User: The target is a thioredoxin family protein from Isosphaeraceae.

Target sequence: MTNPRPIPGWTPSTPEISGASIHDLAQRHPALAVHFWAPWNGHDPTMDRNIQPIRERFAGRVHFVSCNIDLAANDELARRCRIRNVPTLVVLVDGDPREPIVGCRGPDTLAAAIEVRLVSSESKRWRPFGTR

Starting nanobody, numbered sequentially: QVQLVESGGGSVQAGGSLRLSCAASGVTSGIRVMGWFRQAPGKQREFVAAINLGLGIEYYADSVKGRFTITRDNAKNTMYLQMDSLKPEDTAVYYCNAVQPPSTTEQYVYWGQGTQVTVSS

Here is the predicted structure of the unmutated complex.
Amino acid sequence: MTNPRPIPGWTPSTPEISGASIHDLAQRHPALAVHFWAPWNGHDPTMDRNIQPIRERFAGRVHFVSCNIDLAANDELARRCRIRNVPTLVVLVDGDPREPIVGCRGPDTLAAAIEVRLVSSESKRWRPFGTR
Amino acid sequence: QVQLVESGGGSVQAGGSLRLSCAASGVTSGIRVMGWFRQAPGKQREFVAAINLGLGIEYYADSVKGRFTITRDNAKNTMYLQMDSLKPEDTAVYYCNAVQPPSTTEQYVYWGQGTQVTVSS
Repeated sequence: MTNPRPIPGWTPSTPEISGASIHDLAQRHPALAVHFWAPWNGHDPTMDRNIQPIRERFAGRVHFVSCNIDLAANDELARRCRIRNVPTLVVLVDGDPREPIVGCRGPDTLAAAIEVRLVSSESKRWRPFGTR
Repeated sequence: QVQLVESGGGSVQAGGSLRLSCAASGVTSGIRVMGWFRQAPGKQREFVAAINLGLGIEYYADSVKGRFTITRDNAKNTMYLQMDSLKPEDTAVYYCNAVQPPSTTEQYVYWGQGTQVTVSS
């Protein structure tokens, strides 16, 4: 059975996750950057290439992963992150999605956009009881 | 089992428009993506456009972006491809497909029989 992708066999270079695993990942990684991608989108490989040089800039600060939006298990995460297009990168800080970084961005522009999302304006309103 | 029936192909002069339809029937629950591919004589089948049915996200090959628009009718399990500003290089047999993934590592792919689009100078 052939995968009906515009780019045969390509997948992102960062680890693939599912929406079911995001809660556990967010407990282990205070900041996540999730590349939302689709097999049909010819711009996702360029986004992946642009992510690679910035992963080292953010080593120890941001954990980079990928999420295939064409899988139903990922619908809840994609909706919570307000995904309307791909490629899109969403930074989650303590599990809370920040404003999406929409479209393919060059590495310097992408790094600057990530830094903006990392600046906390945390609310005091919500804390999981006994879990922080 | 999913059956796909394309319609709307034909002949048109360059600069013209056509609208293709793809109706899905049978066991259609679980279809996640529907799309269009095309194949010109002597060439490999190439991706044209697709739509994610869950999120409504549309995908386009660079060669058709801005000229072709994919839409769907949720009530009828029907997908459309509006093709505007047609060029002779758009001449091909257009195939509708549907992807029904039972898991993250396996997909069932269904194809229609194709509809001819001919664009003359």

Advisor: All structures and changes in binding here are predictions, not measurements.

User: Is the N97G variant a weaker or stronger partner for the target?

Advisor: Apparently neither, by prediction. Asn97 in CDR3 only grazes the target's Pro4 and Trp40, and glycine makes no lasting contact. The pose shifts, but the side chain seems dispensable. The starting design remains the incumbent.

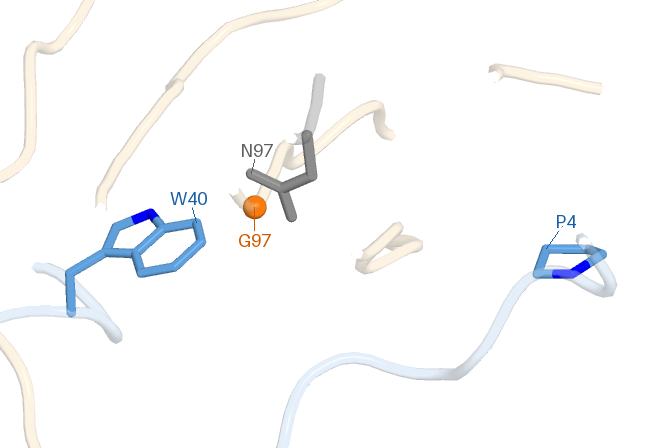
N97G near target Pro4 and Trp40, with the old side chain gray, the new one orange and target residues blue. The close-ups each come from a single predicted structure, whose polar contacts are dashed; a bond that most other predictions lack is treated as absent in the text.

User: Is V33K/N52I likely to make the binder stickier?

Advisor: No, it is predicted to be far less sticky, with no reliable pose, so the incumbent stays. Val33 in CDR1 rests against target Trp40 and Asp70, while Asn52 in CDR2 hydrogen-bonds to Asp70 and the Ile69 backbone. Lysine may crowd that spot, and isoleucine's side chain cannot hydrogen-bond. Either could be responsible.

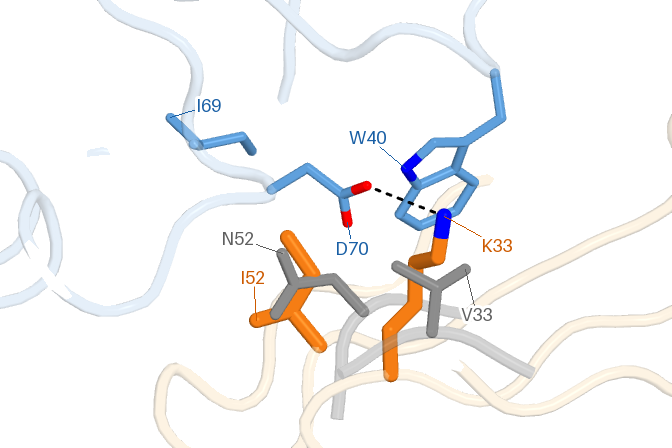
V33K/N52I beside target Trp40, Ile69 and Asp70.

User: Is V99E/P102V expected to increase affinity?

Advisor: Yes, an increase is expected, and this becomes the incumbent. In CDR3, Glu99 lies against target Trp40 as valine did, and neither residue at 102 holds a contact. Binder Tyr59 gains target Ile69 while binder Val109 leaves target Pro4, which does not clearly explain the gain.

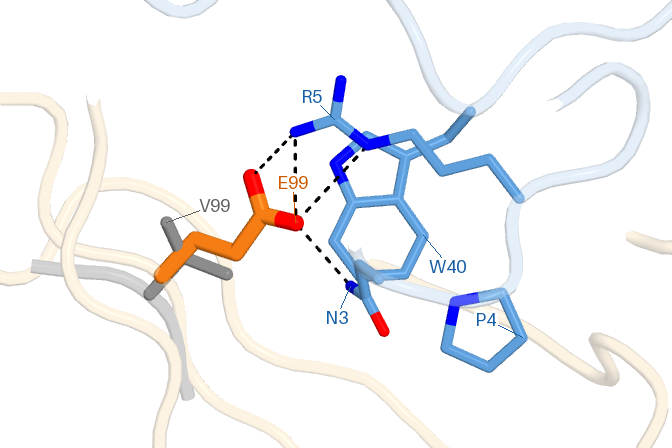
V99E with target Asn3, Pro4, Arg5 and Trp40.

User: How would you classify Y59F: enhancing, neutral or detrimental?

Advisor: Enhancing, in the prediction, so it is carried forward. Tyr59 in CDR2 contacts target Ala38, Trp40, Ile69 and Val86 and hydrogen-bonds to Asp70. Phenylalanine gives up that bond and Ala38 but adds Asn85. The pose shifts, bringing binder Pro101 onto target Asp70. This largely nonpolar patch may suit a ring with no hydroxyl to bury.

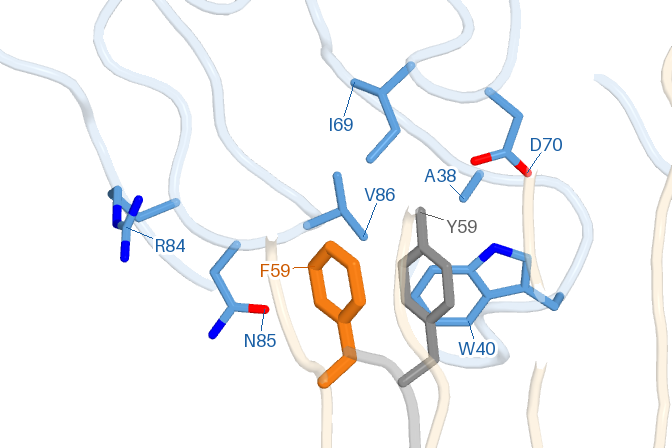
Y59F among target Ala38, Trp40, Ile69, Asp70 and Arg84 to Val86.

User: Does P101L/E106D give the target a stronger partner than the incumbent?

Advisor: No, a much weaker one is predicted, and it is dropped. In CDR3, Pro101 sits on target Asp70 and Leu71, whereas leucine meets Leu71 and Ala72. Shortening Glu106 to aspartate loses target Ile7 and Pro8. Binder Arg32 also loses its hydrogen bond to the Asp70 backbone. Lost rigidity, shorter reach or both may be at fault.

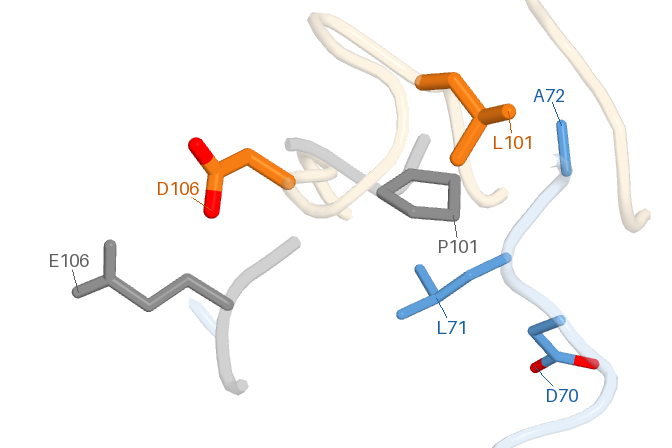
P101L/E106D by target Asp70, Leu71 and Ala72, with the old binder overlaid on the new pose.

User: Is G54F a favourable change for binding?

Advisor: No, it is computed to be strongly unfavourable, and glycine stays. The backbone of Gly54 in CDR2 hydrogen-bonds to Arg79 on a target helix. Phenylalanine loses that bond and leans on target Asp75. The pose moves, and binder Thr105 lets go of target Gly9 and Thr11. The ring probably prevents the close approach that glycine allows.

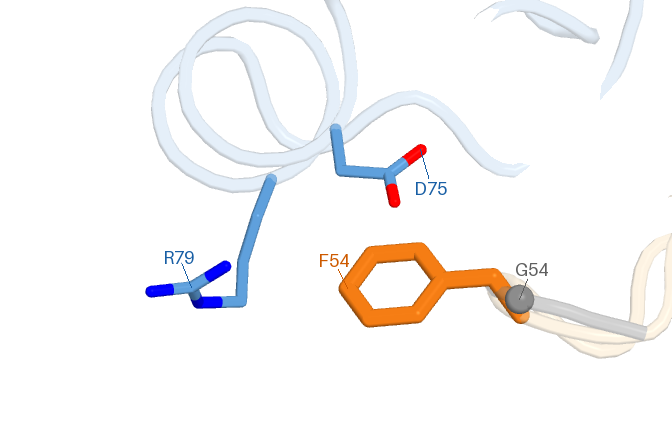
G54F next to target Asp75 and Arg79.

User: Is the T104D/Q107Y variant a weaker or stronger partner?

Advisor: Neither, the prediction suggests, so the incumbent stands. In CDR3, Thr104 touches target Glu16 and Leu71, while aspartate merely brushes Ser18, Leu71 and Ala73. Tyr107 moves glutamine's backbone hydrogen bond from target Ile7 to Arg5 and trades Pro39 for Leu71. Contacts seem to be exchanged without net benefit.

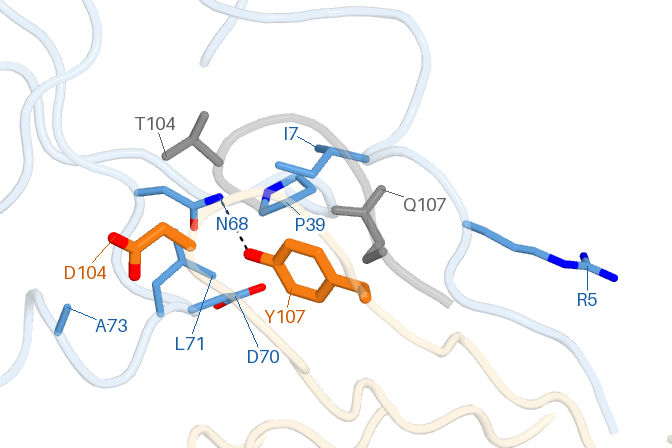
T104D/Q107Y with target Arg5, Ile7, Pro39, Leu71 and Ala73.

User: Is R32Y/N52Y likely to make the binder stickier?

Advisor: No, likely far less sticky. No dependable pose emerges, and the pair is discarded. Arg32 in CDR1 forms a salt bridge with target Asp75 and hydrogen-bonds to the Asp70 backbone, while Asn52 bonds to the Ile69 backbone. Tyrosines remove the charge and add bulk, plausibly disrupting this polar network, though their separate effects are unknown.

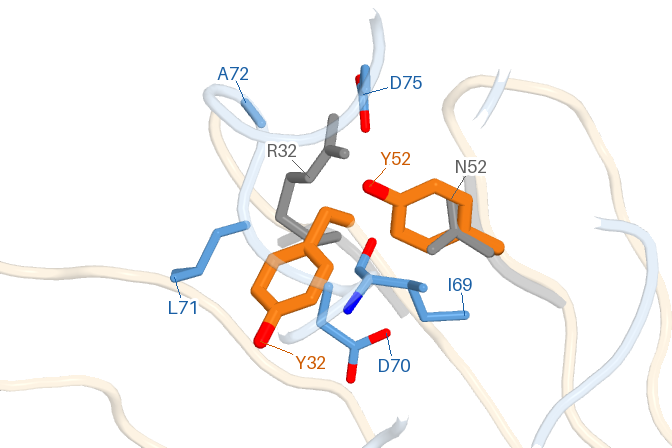
R32Y/N52Y overlaid on the earlier pose, near target Ile69 to Ala72 and Asp75.

User: Is I57L/T104D expected to raise affinity?

Advisor: Yes, a rise is expected, making this the incumbent. Leu57 in CDR2 lies against target Arg84, as isoleucine did. Asp104 exchanges threonine's contacts with target Glu16 and Leu71 for Ala73, and binder Phe37 regains target Trp40. T104D brought no gain alongside Q107Y, but neither mutation is tested alone, so the credit stays with the pair.

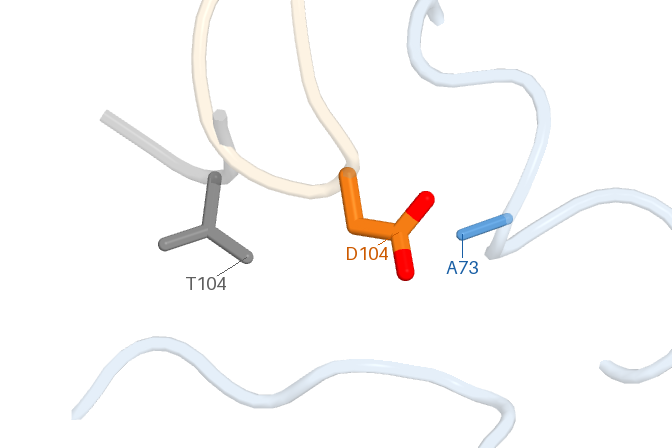
T104D beside target Ala73, with the old binder overlaid on the new pose.

User: Is G30S enhancing, neutral or detrimental?

Advisor: Neutral, as modelled, and it is not kept. Neither glycine nor serine at this CDR1 position stays in touch with the target, so the added hydroxyl presumably faces solvent.

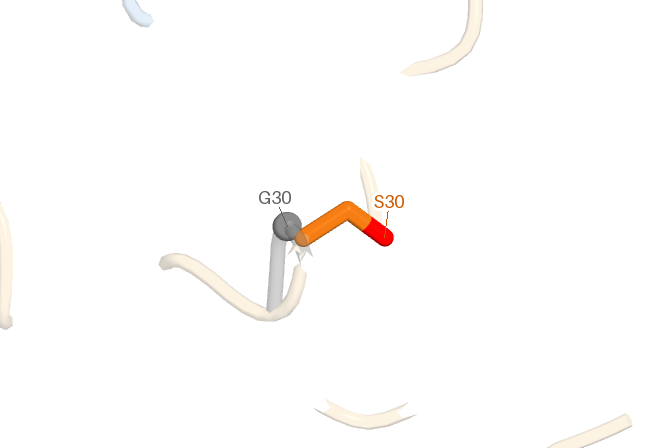
G30S, with no target residue close enough to draw.

User: Does Q100L give the target a stronger partner?

Advisor: No, an equivalent one is predicted, leaving the incumbent in place. Neither side chain at this CDR3 position engages the target, so the extra hydrophobicity seems to go unused. Binder Asp104 loses target Ala73 and binder Gln107 loses target Ile7, at no evident cost.

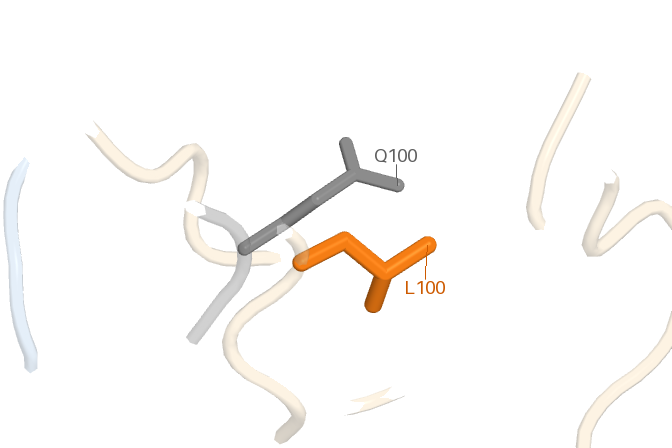
Q100L, with no target residue near enough to show.

User: Is E58I/Q107V/V109E favourable for binding?

Advisor: Yes, it is predicted to be favourable, and all three carry forward. Position 58 in CDR2 has no stable contact before or after. In CDR3, Gln107 rests on target Ile7 and Leu71, whereas valine only skims Asp70 and Leu71. Glu109 replaces valine's Ile7 contact and backbone bond to target Arg5 with a salt bridge to that arginine. The pose shifts, and binder Arg32 gains a hydrogen bond to the target's Ile69 backbone. The charge pairing is a plausible contributor, but no trial isolates it.

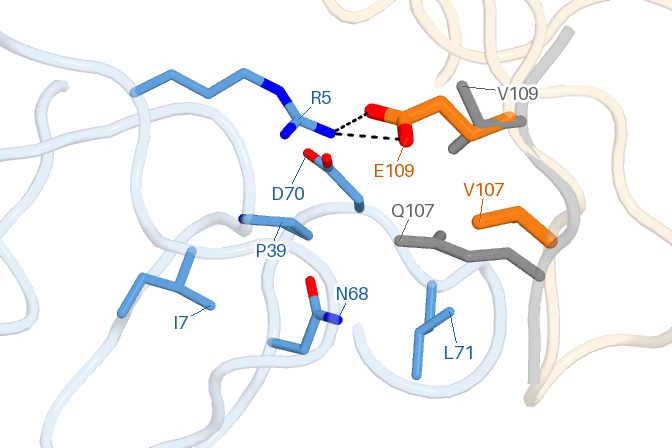
Q107V/V109E with target Arg5, Ile7, Pro39, Asp70 and Leu71.

User: Is the N52G/L55F variant a weaker or stronger partner?

Advisor: Much weaker, it appears from the prediction, which finds no convincing pose. The incumbent stays. In CDR2, glycine removes the side chain of Asn52, which bonds to the target's Ile69 backbone. Leu55 nestles against target Asp75, Ala78 and Arg79, where a rigid ring may fit poorly. Every pair that replaces Asn52 has lost the pose, suggesting that it matters.

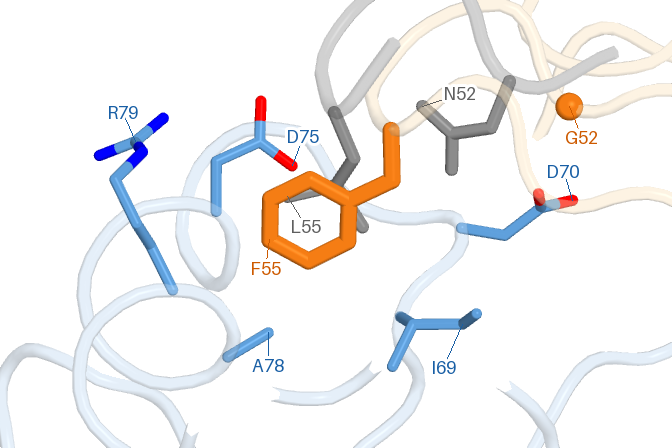
N52G/L55F near target Ile69, Asp70, Asp75, Ala78 and Arg79.

User: Is F59Y/D104T/V107E likely to make the binder stickier?

Advisor: No, far less sticky is the prediction, without a trustworthy pose, so it is set aside. Phe59 contacts target Trp40, Ile69 and Asn85, and restoring the hydroxyl undoes an earlier gain. Threonine replaces Asp104, which now makes backbone hydrogen bonds with target Ala72 and Ala73. Glu107 could be repelled by target Asp70, which valine grazes. Any of these may contribute.

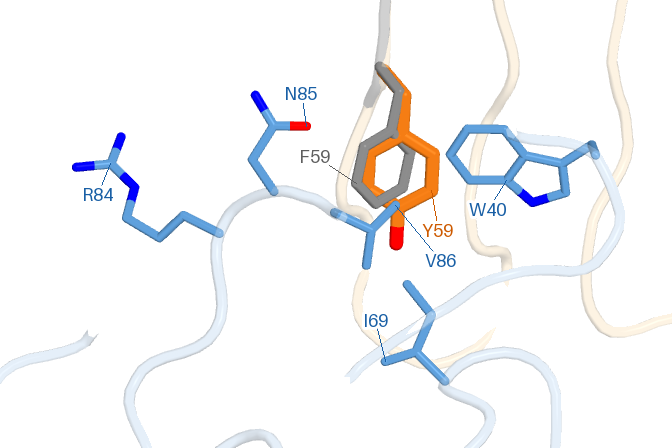
F59Y overlaid on the earlier pose, among target Trp40, Ile69 and Arg84 to Val86.

User: Is R32N/L53Y/E99K expected to increase affinity?

Advisor: No, a large decrease is expected, and the incumbent holds. Asn32 keeps target Ala72 and the Asp70 backbone bond, but loses arginine's Asp75 salt bridge and its bonds to the Ile69 and Leu71 backbones. Position 53 in CDR2 stays out of contact. Lys99 touches target Asp70 without glutamate's like-charge pairing, yet any relief is evidently outweighed. The binder's framework also loses backbone bonds to target Asn3 and Arg5. Losing Arg32 is the likeliest cause, though unproven.

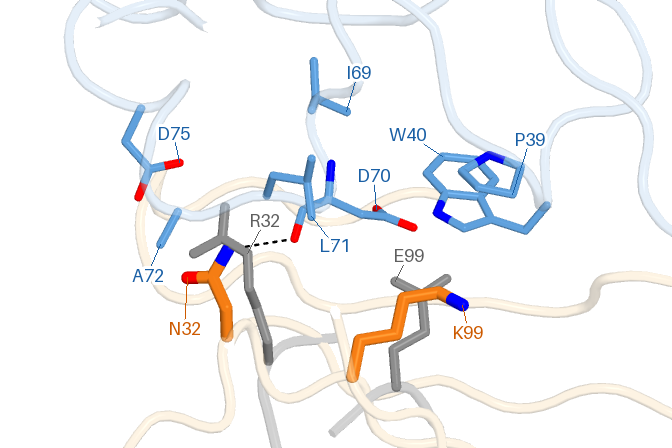
R32N/E99K with target Pro39, Trp40, Ile69 to Ala72 and Asp75.

User: Which design is best overall?

Advisor: The one combining I57L/E58I/Y59F/V99E/P102V/T104D/Q107V/V109E. It is predicted to bind far better than the start, with a confidently modelled interface.

Final sequence: QVQLVESGGGSVQAGGSLRLSCAASGVTSGIRVMGWFRQAPGKQREFVAAINLGLGLIFYADSVKGRFTITRDNAKNTMYLQMDSLKPEDTAVYYCNAEQPVSDTEVYEYWGQGTQVTVSS

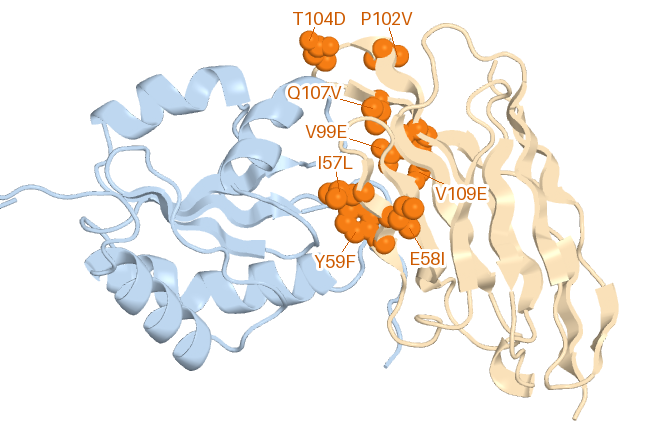
The final complex, with the target pale blue, the binder pale orange and side chains that differ from the start as orange spheres.

User: What does this target want from a binder?

Advisor: The predictions favor polar anchors along the target's Ile69 to Asp75 stretch: a long, positive Arg32 reaching both the backbone and Asp75, and a compact Asn52 bonding to Ile69. Against the target's helix, they favor Gly54 and aliphatic Leu55.

Around target Trp40, they favor nonpolar binder residues: framework Phe37 and Phe47, small Ala50, and phenylalanine over tyrosine at 59. Binder Leu57 covers target Arg84. Acidic Glu109 pairs with target Arg5, and Asp104 lies against Ala72 and Ala73, although both arrive with other mutations.

The tested changes at binder positions 30, 97 and 100 make little predicted difference. The predictions argue against bulk at 54 and, on the less certain evidence of combined mutations, against replacing Arg32 or Asn52 or making P101L and E106D together.